# Nanobody substitutions at the interface with PhnB

The target was the PhnB protein from Gracilibacillus.

Target sequence: MRITPYISFDGKCEEAFLEYQRIFGGKIVTMLKYRDSPMVKEVDPDSHNRIIHASLQINDFILAGADTLHGNYKKPQGVFVILNFPEQLTAKKVFDSLSDGGEVLLPFEETFWSTGYGILVDRFGVPWKINCD

Starting nanobody, numbered sequentially rather than by an antibody scheme: QVQLVESGGGLVQAGDSLRLSCAASGRTDSILLAGWFRQAPGKERERVASIHIFLGETDYADSVKGRFTISRDNAKRTLYLQMNTLKPEDTAVYYCAALDIRLNLYWGQGTQVTVSS

Predicted complex (target, then binder):
């Protein structure tokens, strides 16, 4: 059994996955656009650059996602992707990189139960928790 | 390979409802998009409704919004099209289609829907 976060975007999926690869490392395994599919004539031209499916493999884990079609996007709510790090400096760098252009909900700081913890929503609308312990 | 078989078409009166089914078999674990298309005599095939398999997002042609509903039963590997308030203009052969991760597009053979006034 595997668990894979699958994230929706409003036209920003390609940009987001390239940024996640830059921040986390790993390999983009899939990045499929509507323009490159046999269904291109069936989709509004404004959606041709939207992503049907994307996946980023980070060690044994996969992050996946896609773009909604125009007018169907809903911002992710009530769910967070949690990243756990053994080293505080690495966690802090990732927190700062993900929060660039986004919103910090809880600054990355030591707590009574963690050597570093913070909560953010990135500039693509994805909510993250960054934990070091 | 993916195989798609439609059923549930027929002759109905304007205002009636029909539910189409599309049974899928074969290697369905890599399907990204599935949907319904229709082709009326002398016209080009048009998309009626689609569903993104991972997002669960549905999309409809303007001509059917509010009247048609696409849905699925993953346990049965079946895609549905509930067609309410049918109009003579809905008369067509209806096709099920699926797009896989390698961008192969699969079609069923179609089922006829005829709506008389």
């Amino acid at each position: 059994m595997r668990i894979t976060p699958y994230i929706s975007f409003d036209g920003k999926c390609e940009e987001a996955f390239l940024e996640y690869q830059r921040i986390f490392g790993g390999k983009i395994v899939t990045m499929l656009k509507y323009r490159d599919s046999p269904m291109v004539k069936e989709v509004d031209p404004d959606s041709h650059n939207r992503i049907i499916h994307a996946s980023l493999q980070i060690n044994d884990f996969i992050l996946a996602g896609a773009d909604t079609l125009h007018g169907n996007y809903k911002k992710p709510q009530g769910v967070f992707v949690i990243l756990n790090f053994p080293e505080q400096l690495t966690a802090k760098k990732v927190f700062d990189s993900l929060s660039d252009g986004g919103e910090v909900l809880l600054p990355f700081e030591e707590t009574f139960w963690s050597t570093g913890y913070g909560i953010l929503v990135d500039r693509f609308g994805v909510p993250w928790k960054i934990n070091c312990d | 390979q993916v195989q798609l078989v439609e059923s549930g078409g027929g002759l109905v009166q304007a205002g009636d409802s029909l539910r189409l089914s599309c049974a899928a078999s074969g290697r369905t674990d890599s399907i990204l998009l599935a949907g319904w298309f229709r082709q009326a005599p002398g016209k080009e095939r048009e998309r009626v409704a689609s569903i993104h398999i991972f997002l669960g997002e549905t999309d409809y042609a303007d001509s059917v919004k509010g009247r048609f509903t696409i849905s699925r039963d993953n346990a049965k590997r079946t895609l549905y099209l509930q067609m309410n308030t049918l109009k003579p203009e809905d008369t067509a052969v209806y096709y099920c289609a699926a797009l896989d991760i390698r961008l192969n597009l699969y079609w069923g053979q179609g089922t006829q829907v005829t709506v008389s006034s």

All structures and changes in binding described here are computational predictions, and none was checked by experiment.

## CDR2 against the target's strands

The first variant, I31V/F54H, was predicted to bind more tightly than the starting nanobody and became the best design so far. Binder position 31 in CDR1 had no stable target contact as either Ile or Val. In CDR2, Phe54 had rested against target Tyr6 and His53, while the smaller, more polar His54 kept only Tyr6. These contacts did not explain the gain.

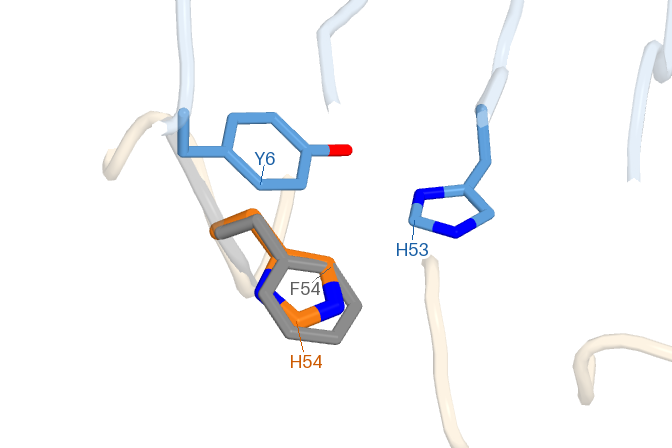
F54H beside target Tyr6 and His53, with the old side chain in gray, the new one in orange and target residues in blue. The close-ups each come from a single predicted structure, whose polar contacts are dashed; only those that persist from model to model count as bonds in the text.

L55Y/L103I, built on that design, was predicted to bind much more weakly. Binder Leu55 had nestled among target Tyr6, Ser8, Ala66 and Thr68, and Leu103 in CDR3 had touched target Leu32 and Ser37. The variant could not be placed reliably, so crowding by the tyrosine ring was only one possible cause.

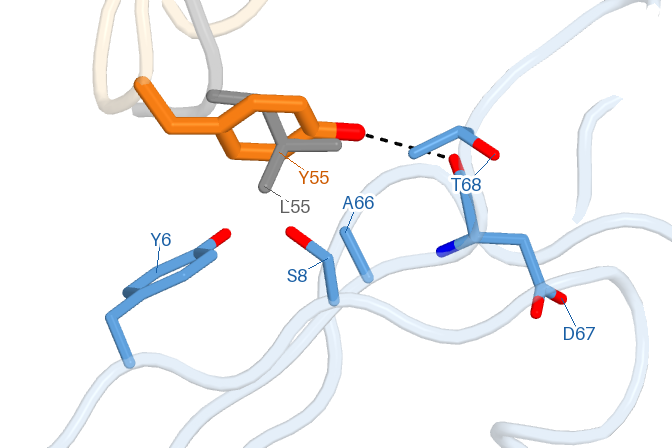
L55Y with target Tyr6, Ser8, Ala66, Asp67 and Thr68.

## CDR3 and the loop around target Pro38

With I101P/L105Y, the modelled interaction got weaker. Binder Ile101 had lain against target Thr30 and His53, whereas proline only grazed target Leu32. Tyr105 kept leucine's partners, target Pro38 and Met39, and binder Leu103 gained target Asp36. The lost hydrophobic contact at 101 was a plausible cause.

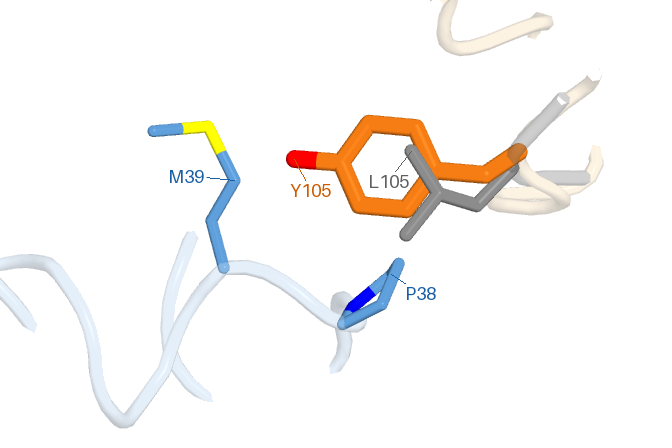
L105Y next to target Pro38 and Met39.

I101W/L103W was also predicted to impair binding. Binder Trp101 only brushed target Thr30 and Leu32, leaving His53. Trp103 kept target Leu32 and Ser37 and spread to Asp36, Pro38 and Ile52. Meanwhile, binder Leu33 traded target Tyr34 for Val40, and framework Phe37 and Arg47 lost target Glu42, suggesting that the bulky rings shifted the fit.

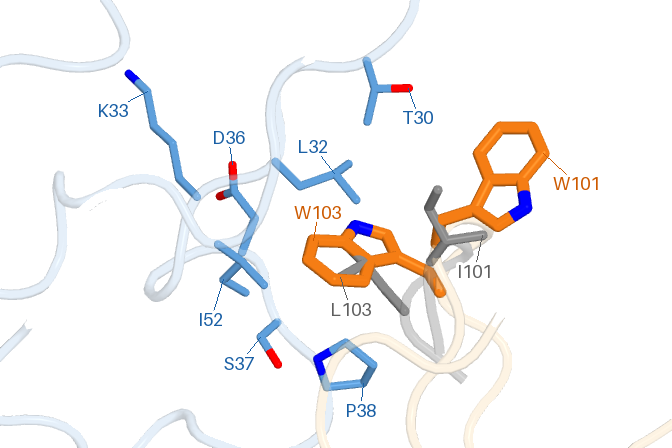
L103W and I101W with target Thr30, Leu32, Lys33, Asp36, Ser37, Pro38 and Ile52.

## The CDR loops around target Tyr6, Ile52 and His53

Predicted binding fell sharply with L32M/H54T. In CDR1, Leu32 had contacted target Ile52 and His53, while methionine kept His53 but exchanged Ile52 for target Leu32. Binder Thr54 still met target Tyr6, though without a ring to set against it. Binder Leu55 also lost target Ser8, and Phe37 and Arg47 lost target Glu42. Either substitution could have been responsible.

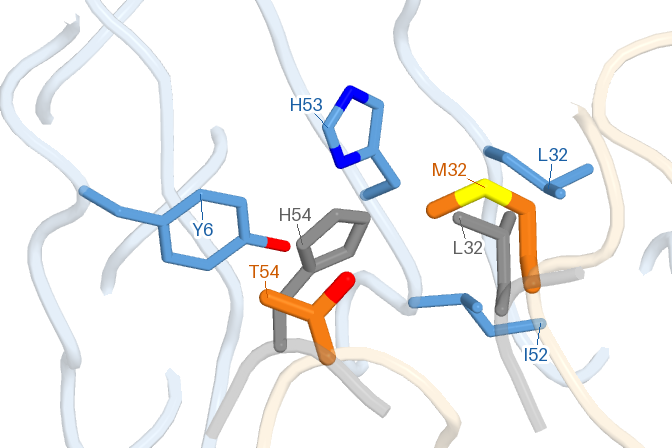
L32M and H54T near target Tyr6, Leu32, Ile52 and His53.

L55M/D59Y left predicted binding about the same and was not carried forward. Binder Met55 retained all of leucine's partners and added target Asp67, while Tyr59 lay against target Leu69 as aspartate had. A flexible hydrophobic chain seemed acceptable at 55, although opposing effects could have cancelled.

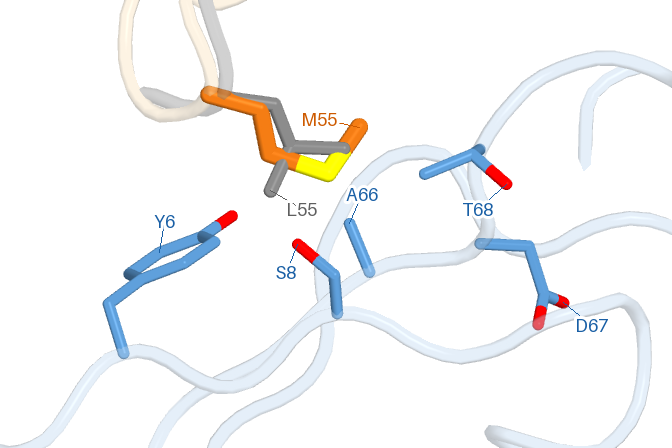
L55M among target Tyr6, Ser8, Ala66, Asp67 and Thr68.

L32V/L99F was predicted to bind more weakly. The shorter binder Val32 still reached target Ile52 and His53. In CDR3, Leu99 had covered target Pro38 and Met39, but phenylalanine met Ser37 and Pro38. Binder Asp59 gained a hydrogen bond to target His70, while Leu33, Phe37 and Leu55 lost target Tyr34, Glu42 and Ser8, respectively. The ring may have disturbed how the binder sat.

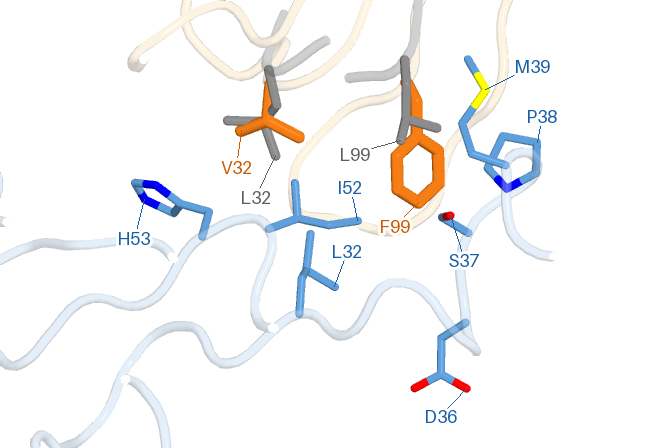
L99F and L32V with target Leu32, Asp36 to Met39, Ile52 and His53.

For L32M/L99W/L103I, the modelled interaction was much weaker. Binder Met32 again lost target Ile52, and Ile103 kept target Leu32 but lost Ser37. Trp99 added Ser37 to its position's Pro38 and Met39 contacts. Binder Arg47 gained target Met39 and a salt bridge to Glu42, but Phe37 lost Glu42 and Asp59 lost target Leu69. The added contacts evidently did not offset the losses.

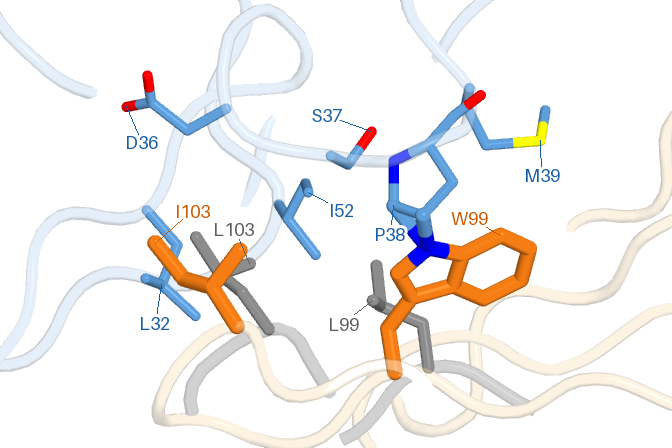
L99W and L103I with target Leu32, Asp36 to Met39 and Ile52.

H52L/L99Y was predicted to impair binding severely, and its placement was too uncertain to assign contacts. Binder His52 in CDR2 had hydrogen-bonded to the backbone of target Ile52, which a leucine side chain cannot do. Tyr99 also put another aromatic ring where leucine had met target Pro38 and Met39. Either change could have undermined the fit.

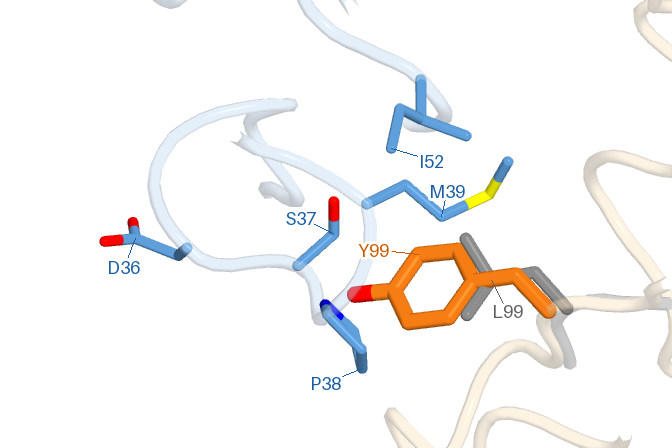
L99Y near target Asp36 to Met39 and Ile52.

H54L/D59F/L105W was likewise predicted to bind far more weakly, with no dependable binding geometry. It replaced the binder residues facing target Tyr6, Leu69 and the Pro38/Met39 pair, respectively. Making these sites more hydrophobic or bulkier together did not help, but the cause could not be narrowed down.

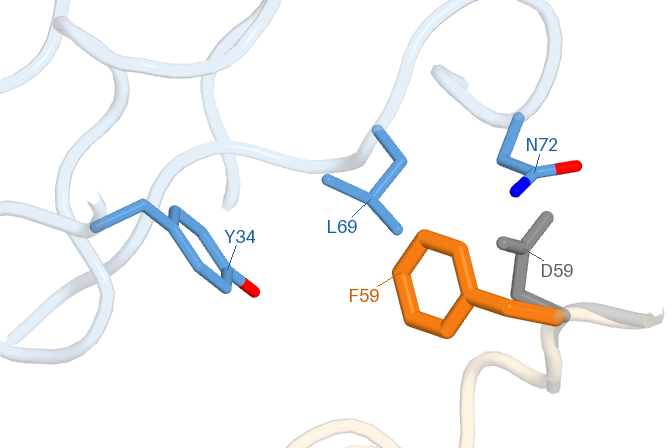
D59F, with the variant overlaid on the earlier design's pose, near target Tyr34, Leu69 and Asn72.

## The target loops around Met39 and His70

E57D/L103M was predicted to improve binding and became the best design so far. Binder Asp57 in CDR2 preserved glutamate's contacts with target Thr68 and Asn72, including hydrogen bonds to Asn72 and the Leu69 backbone. Met103 kept target Leu32 and Ser37 and extended to Asp36 and Ile52. A shorter acid has less freedom to lose on binding, and unbranched methionine can follow an uneven surface, so both may have contributed.

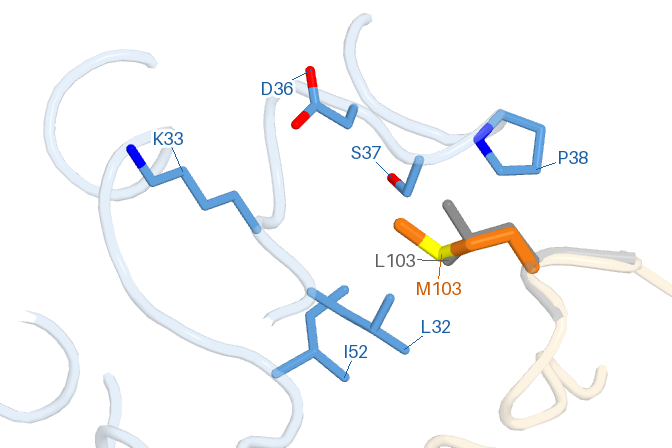
L103M with target Leu32, Lys33, Asp36, Ser37, Pro38 and Ile52.

Against this new design, L32Q/D59S/L105F made the modelled interaction much weaker. Binder Gln32 hydrogen-bonded to target His53 but gave up the hydrophobic Ile52 contact, which Met103 also lost. Binder Asp59 had by now been touching and hydrogen-bonding to target His70, whereas serine kept only Leu69. Phe105 retained target Pro38 and Met39, but framework Arg45 lost its salt bridge to target Glu42. The new hydrogen bond was apparently poor compensation.

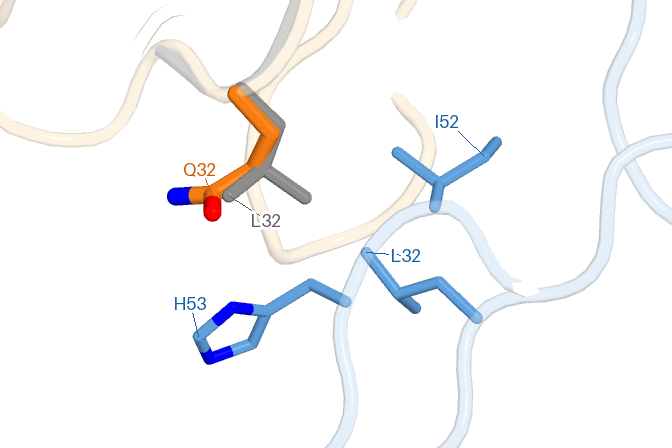
L32Q beside target Leu32, Ile52 and His53.

D59G/L99I/L105K was predicted to weaken binding. Without a side chain, binder Gly59 lost target Leu69 and only skimmed His70. Ile99 added target Met39 to Pro38, leucine's sole partner in this design, but charged Lys105 lost Met39. Binder Met103 traded target Asp36 for Pro38, and Arg45 and Arg47 lost their bonds to target Glu42. Both polar and hydrophobic losses probably mattered.

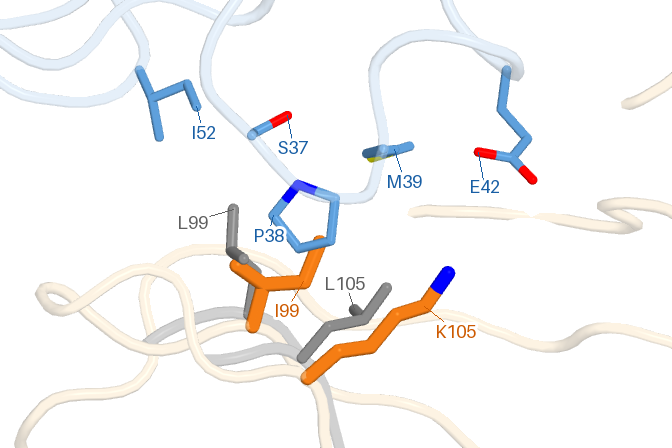
L99I and L105K with target Ser37, Pro38, Met39, Glu42 and Ile52.

Weaker binding was also predicted for D59H/L105P. Binder His59 still touched target Leu69 and His70 but lacked aspartate's hydrogen bond. Pro105, short and conformationally restricted, kept target Pro38 but no longer reached Met39. Binder Arg45 and Arg47 again lost their bonds to target Glu42.

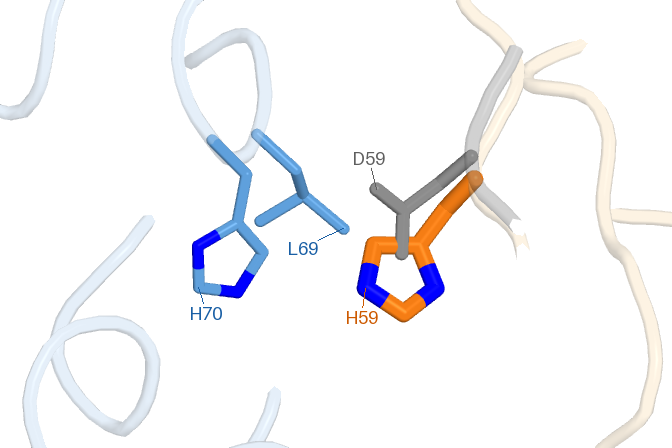
D59H beside target Leu69 and His70.

G56N/T58K/L105M was predicted to bind more tightly and was carried forward as the best design so far. Binder position 56 had no lasting target contact before or after. Position 58 hydrogen-bonded to target Asn72 through its backbone, so the bond survived the substitution. Met105 kept target Pro38 and Met39, while binder Arg47 lost its hydrogen bond to the target Glu42 backbone. Methionine may have fitted more comfortably, but the contacts gave no clear explanation.

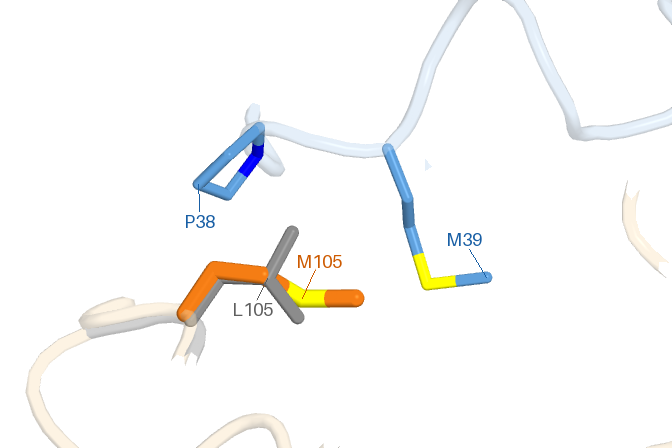
L105M against target Pro38 and Met39.

## CDR2 between target Ser8 and Leu69

L55F/D59I was predicted to impair binding greatly. Binder Phe55 added target Ile7 to leucine's partners, and Arg47 gained target Met39, but binder His52 lost target Tyr6 and Ala66. Ile59 kept target Leu69 and lost His70 along with its hydrogen bond. Together with the earlier tyrosine variant, this suggested that a ring at 55 crowded the site, though neither ring was tested alone.

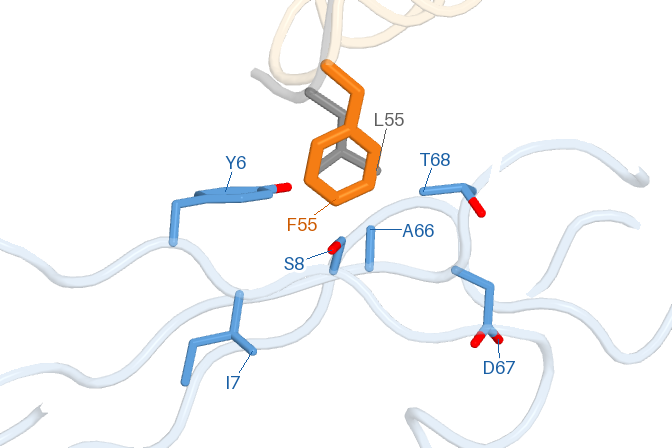
L55F among target Tyr6, Ile7, Ser8 and Ala66 to Thr68.

With L55Q/D59N, the modelled interaction got weaker. Binder Gln55 kept target Tyr6 and Ala66 and formed hydrogen bonds to Ser8 and the Ala66 backbone, but lost Thr68. Neutral Asn59 kept target Leu69 and lost His70. The new bonds may not have repaid the cost of taking a polar amide out of water.

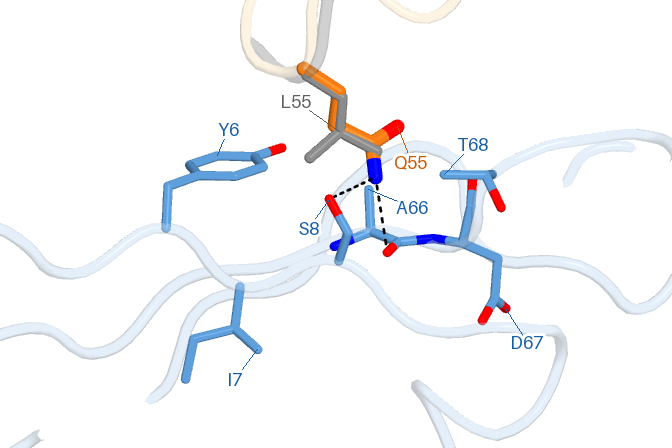
L55Q among target Tyr6, Ile7, Ser8 and Ala66 to Thr68.

## What the predictions favored against PhnB

The best design overall carried I31V/F54H/G56N/E57D/T58K/L103M/L105M. It was predicted to bind much more tightly than the starting nanobody, with a confidently modelled interface.

Final sequence: QVQLVESGGGLVQAGDSLRLSCAASGRTDSVLLAGWFRQAPGKERERVASIHIHLNDKDYADSVKGRFTISRDNAKRTLYLQMNTLKPEDTAVYYCAALDIRMNMYWGQGTQVTVSS

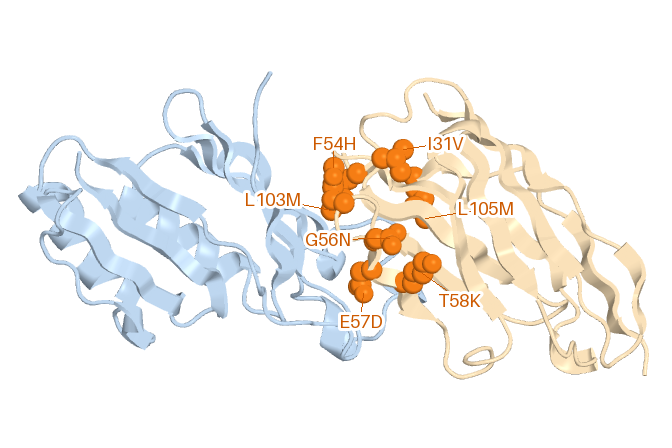
The whole final complex, with the target in pale blue, the binder in pale orange and side chains that differ from the start as orange spheres.

Because substitutions always came in groups, the preferences at single positions remained inferences. The predictions favored moderately sized aliphatic side chains at the hydrophobic contacts. In CDR1, binder Leu32 covered target Ile52 and His53, and Leu33 covered target Tyr34 and Ile52. In CDR2, position 55 suited leucine, or perhaps methionine, beside target Tyr6 and Ala66. In CDR3, the favored set was Leu99 and Met105 at the target Pro38 loop, Ile101 against target His53, and Met103 spanning target Leu32, Asp36, Ser37 and Ile52.

The favored polar contacts came mostly from CDR2. Binder His52 bonded to the target Ile52 backbone, His54 sat against target Tyr6, and Asp57, the backbone at 58 and Asp59 held the target's Leu69 to Asn72 loop. Framework Phe37 and Arg45 engaged target Glu42.

The predictions argued against aromatic rings at binder positions 55, 99, 101, 103 and 105, proline at 101 or 105, and polar replacements at 32, 55 or 105. They also favored keeping Asp59 once it bonded to target His70. Extra contacts from a larger side chain were a poor guide to predicted binding when neighboring residues lost theirs.